Substitutions in an antibody Fv against a Bacillus ArpU family transcriptional regulator

Target, the ArpU family regulator (residues unprefixed): MGAEQLSLLPAIDEKQVRNALIKELKVYRALKVKEENRKEQEANDATGLFPSLRNQEVLNELKVRQIERALENSLDEIEQDIIRMKYLTSRVVKDLEVCEELGLKKDRYYKLKKQATFNLSTALGII

Starting Fv (heavy chain H: and light chain L:, each numbered sequentially): VH: QITLKESGPTLVKPTQTLTLTCTVSGFSLTRRSVHWIRQPPGKALEWLGVILNDGSKYYNAAFMSRLTITKDNSKNQVVLTMNNMDPVDTATYYCARRNGVRPGLAYWGQGTLVTVSS VL: DIQMTQSPSSLSASVGDRVTITCKASQDVHNTVAWYQQKPGKAPKLLIYDASFRDTGVPDRFSGSGYGTDFTFTISSLQPEDIATYFCQQARPLSATFGQGTKLEIK

The two are predicted to dock like this:
């Protein structure tokens, strides 16, 4: 779901915005792992341990920096925790599980998740 | 540069109320939570509680009956109050903060030792 | 409340050795576990967050792994400056619990 489809709508489709954000957050998660592996390879003089099919290091670093800036500056800490636990973990975590982990009442959780999703999407230019 | 510093009395008598102040610099209390942790000499760390950016407070159940955390955003101060001190409450008290979006406590004060003795 | 049971309580190893410390949560905490180094008279220093990610400036000889209830902290090649007590923590933002610590000494 792209930005062009969102611009054709009279109002913002929350599901489309959420799906676009989740896609970018999954890419971000993979880029963080890639960054850690690269640092380990450099520290051990083992660069090139795995073949690279793409060389977009500058764009990848920029994407990571912008997502981290958006998380840090567009969200309160509890909103950051919701995004991290829901979308930045390696396994699917249900909303009620996140509520229990954070000690949040269900109504407050969904309000904060909606606010976090909207603010983060705005900061990244998705909407 | 992010810093936190604990201040207050180093000696308290049993039954008295302890008040410690965490003075922060390099960040805003309207944006970040602050945690209180203590460590009895030679023992494990004990999490006491947290005050969030919006002033919401969450306490360790073992201490919540006598523990209050407050803050003054404009003074960059977070205050721990613990009633009815006992010799077992002798510990080094720390305030600490997370590193941005990551849940671990990356920034700690130097700690202040509080001795509870007659 | 969530208990964190850390083992061993103390450990002695030689420079260059691989050191492993474990921590078991009394219930599922996903990856919300941190590891700290504490030297005598100093505040704890965060080494690992979210079970496996190093904090800024932490040498790559320090690593962590695990998910759910069983967590492992490893020093791949022990250095003399690594003498310290190490703590795990379930690091839920509104309620946290520390392990009892592992005192690491060098032979």
């Amino acid at each position: 779901m792209g930005a062009e489809q969102l611009s054709l709508l009279p109002a913002i489709d929350e599901k489309q915005v959420r799906n676009a954000l989740i896609k970018e957050l999954k890419v971000y998660r993979a880029l963080k792992v890639k960054e850690e592996n690269r640092k380990e390879q450099e520290a051990n003089d083992a660069t090139g341990l795995f073949p690279s099919l793409r060389n977009q290091e500058v764009l990848n670093e920029l994407k990571v920096r912008q997502i981290e800036r958006a998380l840090e500056n567009s969200l309160d800490e509890i909103e950051q925790d919701i995004i991290r636990m829901k979308y930045l973990t390696s396994r699917v975590v249900k909303d009620l599980e996140v509520c229990e982990e954070l000690g949040l009442k269900k109504d407050r959780y969904y309000k904060l998740k909606k606010q976090a999703t909207f603010n983060l999407s705005t900061a990244l230019g998705i909407i | 540069q992010i810093t936190l510093k604990e201040s207050g009395p180093t000696l308290v008598k049993p039954t008295q109320t302890l008040t410690l102040t965490c003075t922060v610099s390099g960040f805003s209390l309207t944006r970040r939570s602050v945690h209180w942790i203590r460590q009895p000499p030679g023992k494990a760390l004990e999490w006491l509680g947290v005050i969030l950016n919006d002033g919401s407070k969450y306490y360790n159940a073992a201490f919540m009956s006598r523990l209050t955390i407050t803050k003054d955003n404009s003074k960059n101060q977070v205050v721990l109050t613990m009633n009815n001190m006992d010799p077992v409450d002798t510990a080094t008290y720390y305030c600490a903060r997370r590193n941005g979006v990551r849940p671990g406590l990356a920034y700690w004060g130097q700690g202040t030792l509080v001795t509870v003795s007659s | 409340d969530i208990q964190m049971t850390q083992s061993p309580s103390s450990l002695s190893a030689s420079v260059g050795d691989r050191v492993t410390i474990t921590c078991k949560a009394s219930q599922d905490v996903h990856n919300t576990v941190a590891w700290y180094q504490q030297k005598p008279g100093k505040a704890p220093k965060l080494l690992i967050y979210d079970a496996s990610f190093r904090d800024t400036g932490v040498p790559d000889r320090f690593s962590g792994s695990g998910y759910g209830t069983d967590f492992t902290f490893t020093i791949s090649s022990l250095q003399p400056e690594d003498i310290a007590t190490y703590f795990c923590q379930q690091a839920r933002p509104l309620s946290a619990t520390f392990g009892q610590g592992t005192k690491l000494e060098i032979k």

All structures and binding outcomes here were computed, not measured.

1. Note on H:D54R: predicted binding stayed put. H:Asp54, in CDR-H2, had formed a salt bridge with Arg108. The arginine paired instead with Asp76 and Glu79 and hydrogen-bonded to the Ser74 backbone, while H:Ser33 lost its hydrogen bonds to Glu77. Gains and losses apparently cancelled, and the starting design remained the running best.

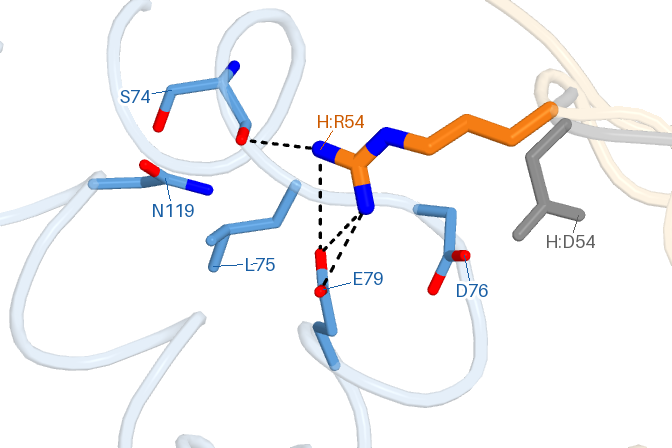
H:D54R near Ser74, Asp76 and Glu79, with the old binder laid onto the new pose, the old side chain gray, the new one orange and target residues blue. In every panel, a dashed line is a polar contact in that particular model; some don't hold up in repeat predictions, and the text doesn't count them.

2. With L:D50E, the mutant likely ranked alongside the running best in predicted binding. Both acids at this CDR-L2 position only grazed Arg84, so the extra methylene seemed to offer little. The substitution was not kept.

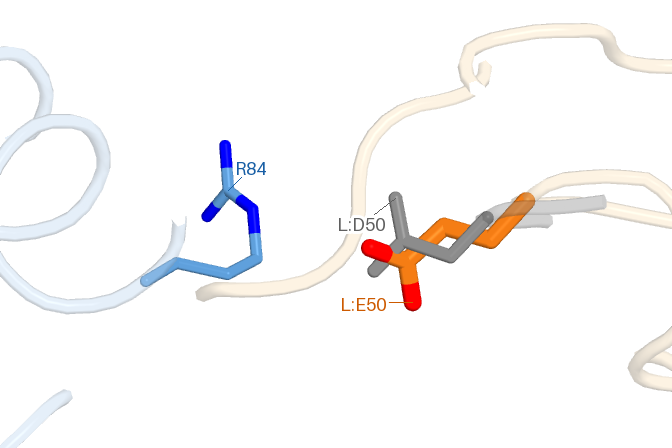
L:D50E beside target Arg84.

3. The predicted affinity of the H:N53H mutant, set against the running best, came out far ahead. H:Asn53, in CDR-H2, had hydrogen-bonded to Asp76 and rested against it. Histidine did both and also reached Ile78. In addition, H:Leu52 met Ile78 and H:Arg98 gained a salt bridge to Glu77. Covering a hydrophobic side chain while keeping the polar bond plausibly helped. This mutant became the running best.

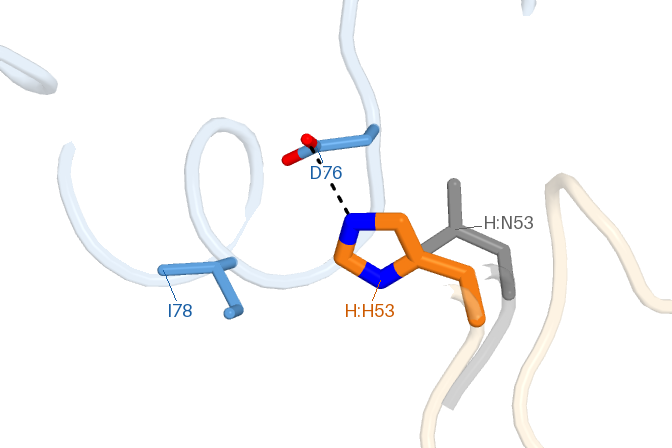
H:N53H with target Asp76 and Ile78.

4. Note on H:S33Y: predicted binding went down. H:Ser33, in CDR-H1, had held Glu77 through both backbone and hydroxyl. Tyrosine kept the backbone bond, lay against Glu77 and Ile78, and bonded to the Ile78 backbone. Losing the side-chain bond to Glu77 and the contact between H:Leu52 and Ile78 may have outweighed those gains. Serine stayed.

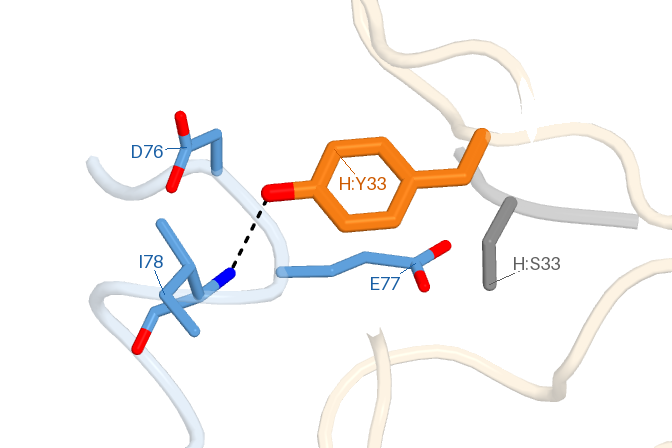
H:S33Y with target Asp76, Glu77 and Ile78.

5. With H:R31Y, the mutant was predicted to rank far below the running best as a binder. H:Arg31, in CDR-H1, had hydrogen-bonded to the Asn73 backbone, whereas tyrosine only brushed Leu75 and Asp76. The Fv shifted, breaking the salt bridge from H:Arg32 to Glu72 and the bonds from H:Ser33 to Glu77. A flexible cation probably suited this acidic stretch better than a neutral ring, and the substitution was dropped.

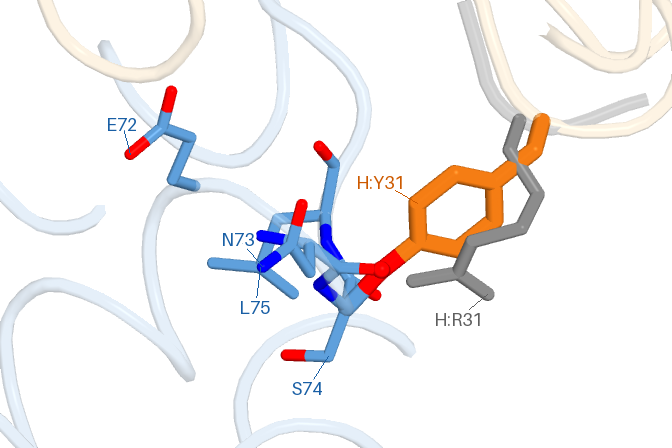
H:R31Y near target Glu72, Asn73 and Leu75, with the old binder laid onto the new pose.

6. The computed affinity of the H:S33N mutant came out behind that of the running best. Like serine, asparagine bonded to Glu77 through backbone and side chain. Despite new contacts elsewhere, H:Leu52 left Ile78 and H:His53 lost its hydrogen bond to Asp76, suggesting that the larger residue disturbed neighboring CDR-H2. The running best was unchanged.

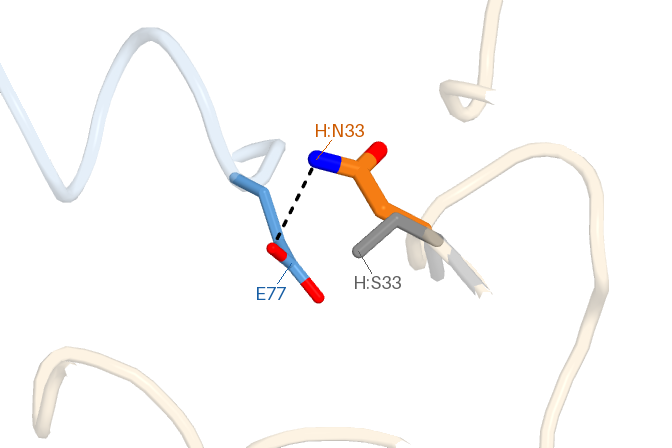
H:S33N beside target Glu77.

7. Note on H:R31K, H:V101I and L:P93I together: predicted binding went down sharply. Previously, H:Arg31 had bonded to the Asn73 backbone, H:Val101 in CDR-H3 had contacted Glu72 and Gln80, and L:Pro93 in CDR-L3 had rested on Asp81 and Leu102. The mutant could not be placed reliably on the target, so contacts could not explain the loss or assign it to one substitution. It was discarded.

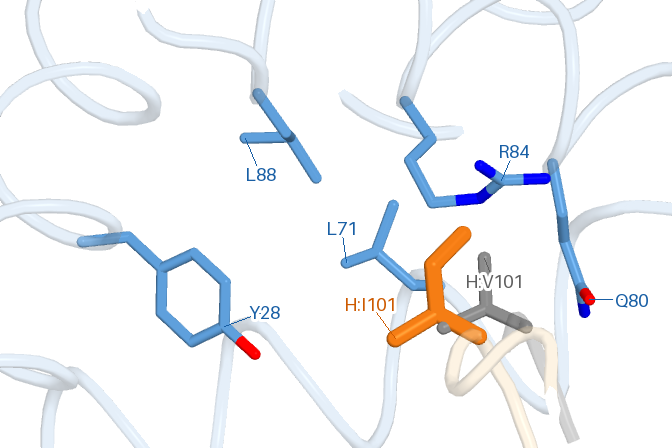
H:V101I among target Tyr28, Leu71, Gln80 and Arg84.

8. With H:R31K, H:S33Y and H:G100S, the mutant likely ranked above the running best in predicted binding. H:Lys31 gave up Asn73, lay against Asp76 and made a backbone-to-backbone bond with Glu77. H:Tyr33 repeated its contacts from mutant 4 and added a hydrogen bond to Asp81. In CDR-H3, where glycine had hardly reached the target, H:Ser100 bonded to Gln80 and, through its backbone, to Arg84. Meanwhile, H:His53 lost its bond to Asp76. Tyrosine alone had been unfavorable, so its value may have depended on its neighbors, but no single substitution could be credited. All three were carried forward.

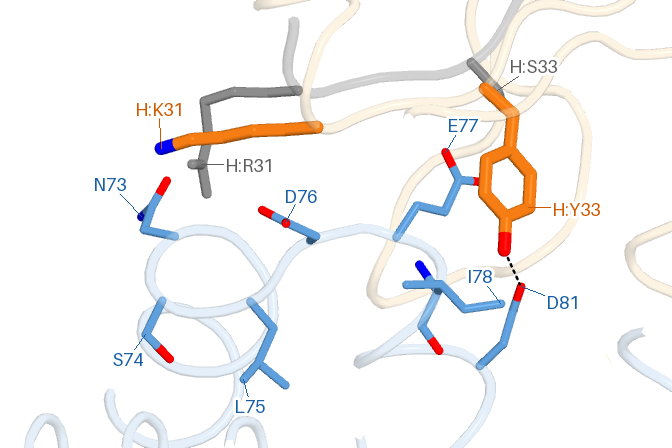
H:S33Y and H:R31K with target Asn73, Asp76, Glu77, Ile78 and Asp81.

9. The modelled affinity of the L:F53L mutant, set against the running best, came out far behind. L:Phe53, in CDR-L2, had lain against Lys32 and Glu36 on a target helix, while leucine made no lasting contact. The ring's reach and flat face were probably needed to cover the aliphatic parts of those charged side chains. Phenylalanine was retained.

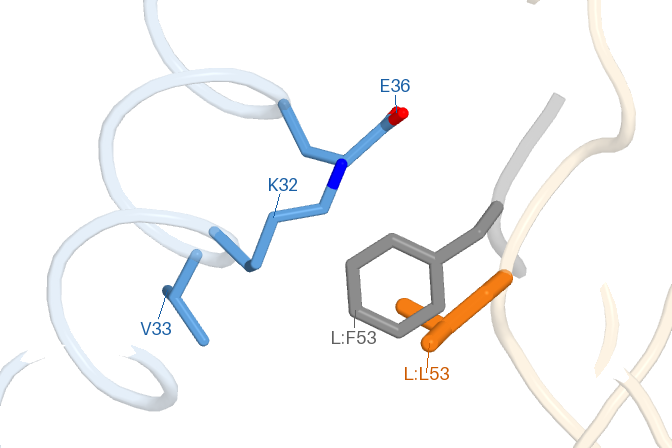
L:F53L with target Lys32, Val33 and Glu36.

10. Note on H:S100D, H:R102L and L:F53Y together: predicted binding fell steeply. H:Ser100 had engaged Gln80 and Arg84, and L:Phe53 had covered Lys32 and Glu36, while H:Arg102 in CDR-H3 had lacked a consistent partner. No trustworthy arrangement of the complex emerged. A more negative loop near Glu72 might have been repelled, but the cause remained unresolved, and none of the three was kept.

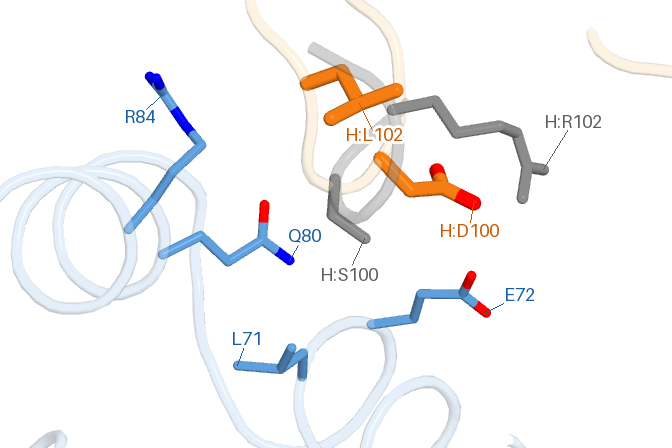
H:S100D and H:R102L with target Leu71, Glu72, Gln80 and Arg84.

11. With H:R98H, H:S100E and H:V101H, all in CDR-H3, the mutant was expected to rank far below the running best as a binder. These replaced the arginine that paired with Glu77 and Asp81, the serine that bonded to Gln80, and the valine that touched Glu68 and Glu72. The new pose was too uncertain to interpret, although removing a cation and adding an acid plausibly clashed with this acidic surface. The running best stood.

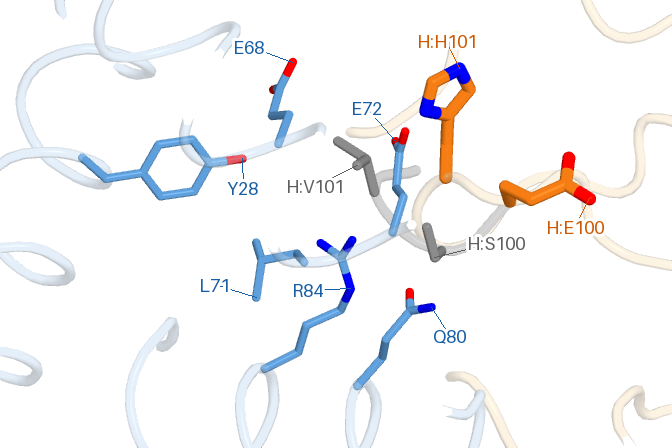
H:V101H and H:S100E with target Glu68, Leu71, Glu72 and Gln80.

12. The predicted affinity of the H:H53N mutant came out ahead of the running best. In this background, histidine had touched only Ile78. The restored asparagine contacted both Asp76 and Ile78, hydrogen-bonding to the first and to the backbone of the second, and H:Leu52 and H:Asp54 closed onto Ile78. This reversed mutant 3, yet each time the favored residue engaged both Asp76 and Ile78, suggesting that this pairing mattered more than residue identity. The mutant became the running best.

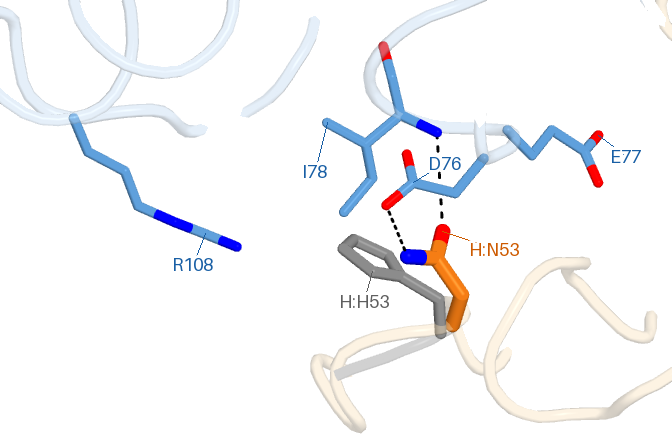
H:H53N with target Asp76, Glu77, Ile78 and Arg108.

13. Note on H:S100H, L:R92N and L:P93D together: computed binding dropped greatly. H:His100 leaned on Glu72 in place of serine's bond to Gln80. In CDR-L3, L:Asn92 only skimmed Met85 and Glu101, forfeiting arginine's salt bridge to Glu101. L:Asp93 put a negative charge near that same glutamate, where proline had fitted against Asp81, Glu101 and Leu102. Turning attraction into repulsion probably contributed, although the substitutions were not tested separately. None was kept.

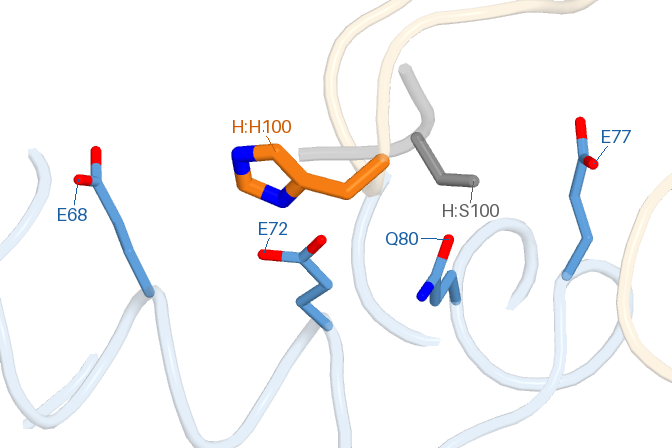
H:S100H with target Glu68, Glu72, Glu77 and Gln80.

14. With H:K31R, the mutant likely ranked level with the running best in predicted binding. Arginine kept the backbone bond to Glu77 and exchanged lysine's contact with Asp76 for hydrogen bonds to the Asn73 and Leu75 backbones. Either long cation seemed to serve, and lysine stayed.

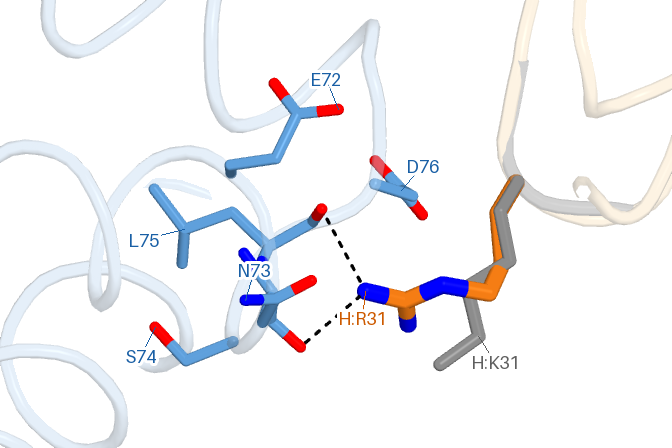
H:K31R with target Asn73, Leu75 and Asp76.

15. The predicted affinity of the H:Y33D mutant, set against the running best, came out far behind. Tyrosine had spanned Glu77, Ile78 and Asp81 and hydrogen-bonded to Asp81. Aspartate kept the backbone bond to Glu77 but brought its own carboxylate close to that acid. The Fv moved, and H:Lys31, H:Arg32 and H:Leu52 each lost a contact. Repulsion and reduced packing were the likely causes, and tyrosine was retained.

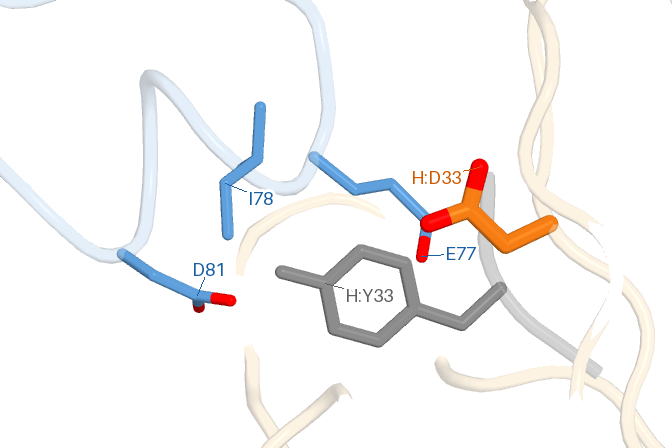
H:Y33D with target Glu77, Ile78 and Asp81.

The best design overall was mutant 12, which differed from the start by H:R31K, H:S33Y and H:G100S. Its interface was modelled with confidence, and it was predicted to bind far better than the starting Fv.

Final sequence: VH: QITLKESGPTLVKPTQTLTLTCTVSGFSLTKRYVHWIRQPPGKALEWLGVILNDGSKYYNAAFMSRLTITKDNSKNQVVLTMNNMDPVDTATYYCARRNSVRPGLAYWGQGTLVTVSS VL: DIQMTQSPSSLSASVGDRVTITCKASQDVHNTVAWYQQKPGKAPKLLIYDASFRDTGVPDRFSGSGYGTDFTFTISSLQPEDIATYFCQQARPLSATFGQGTKLEIK

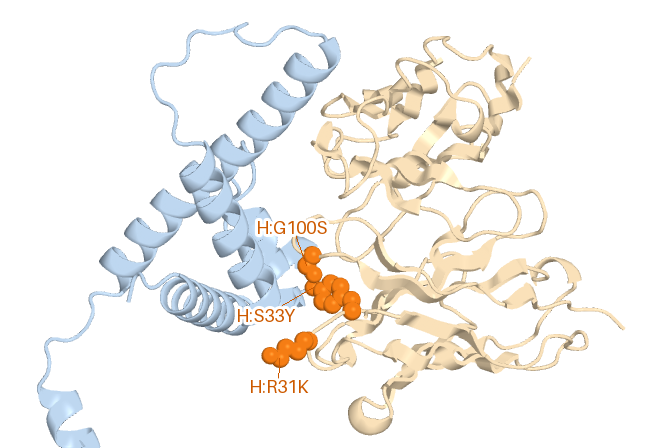
The whole final complex, with the target pale blue, the binder pale orange and the side chains that differ from the start as orange spheres.

The predictions favored a binder centered on the largely acidic stretch from Asp76 to Asp81. They preferred lysine or arginine at H:31, and at H:53 a polar residue able to bond to Asp76 while covering Ile78. Tyrosine at H:33 was favored in combination with H:Lys31 and a small hydrogen-bonding serine at H:100, but not alone. Around this center, the best model paired H:Arg98 with Glu77 and Asp81 and L:Arg92 with Glu101, with compact nonpolar packing from H:Val101 and L:Pro93, although these four were only changed in groups. At L:53, the predictions favored phenylalanine against Lys32 and Glu36. They disfavored leucine there, tyrosine at H:31, asparagine and especially aspartate at H:33, and combinations that removed cations and added acids in CDR-H3 or CDR-L3.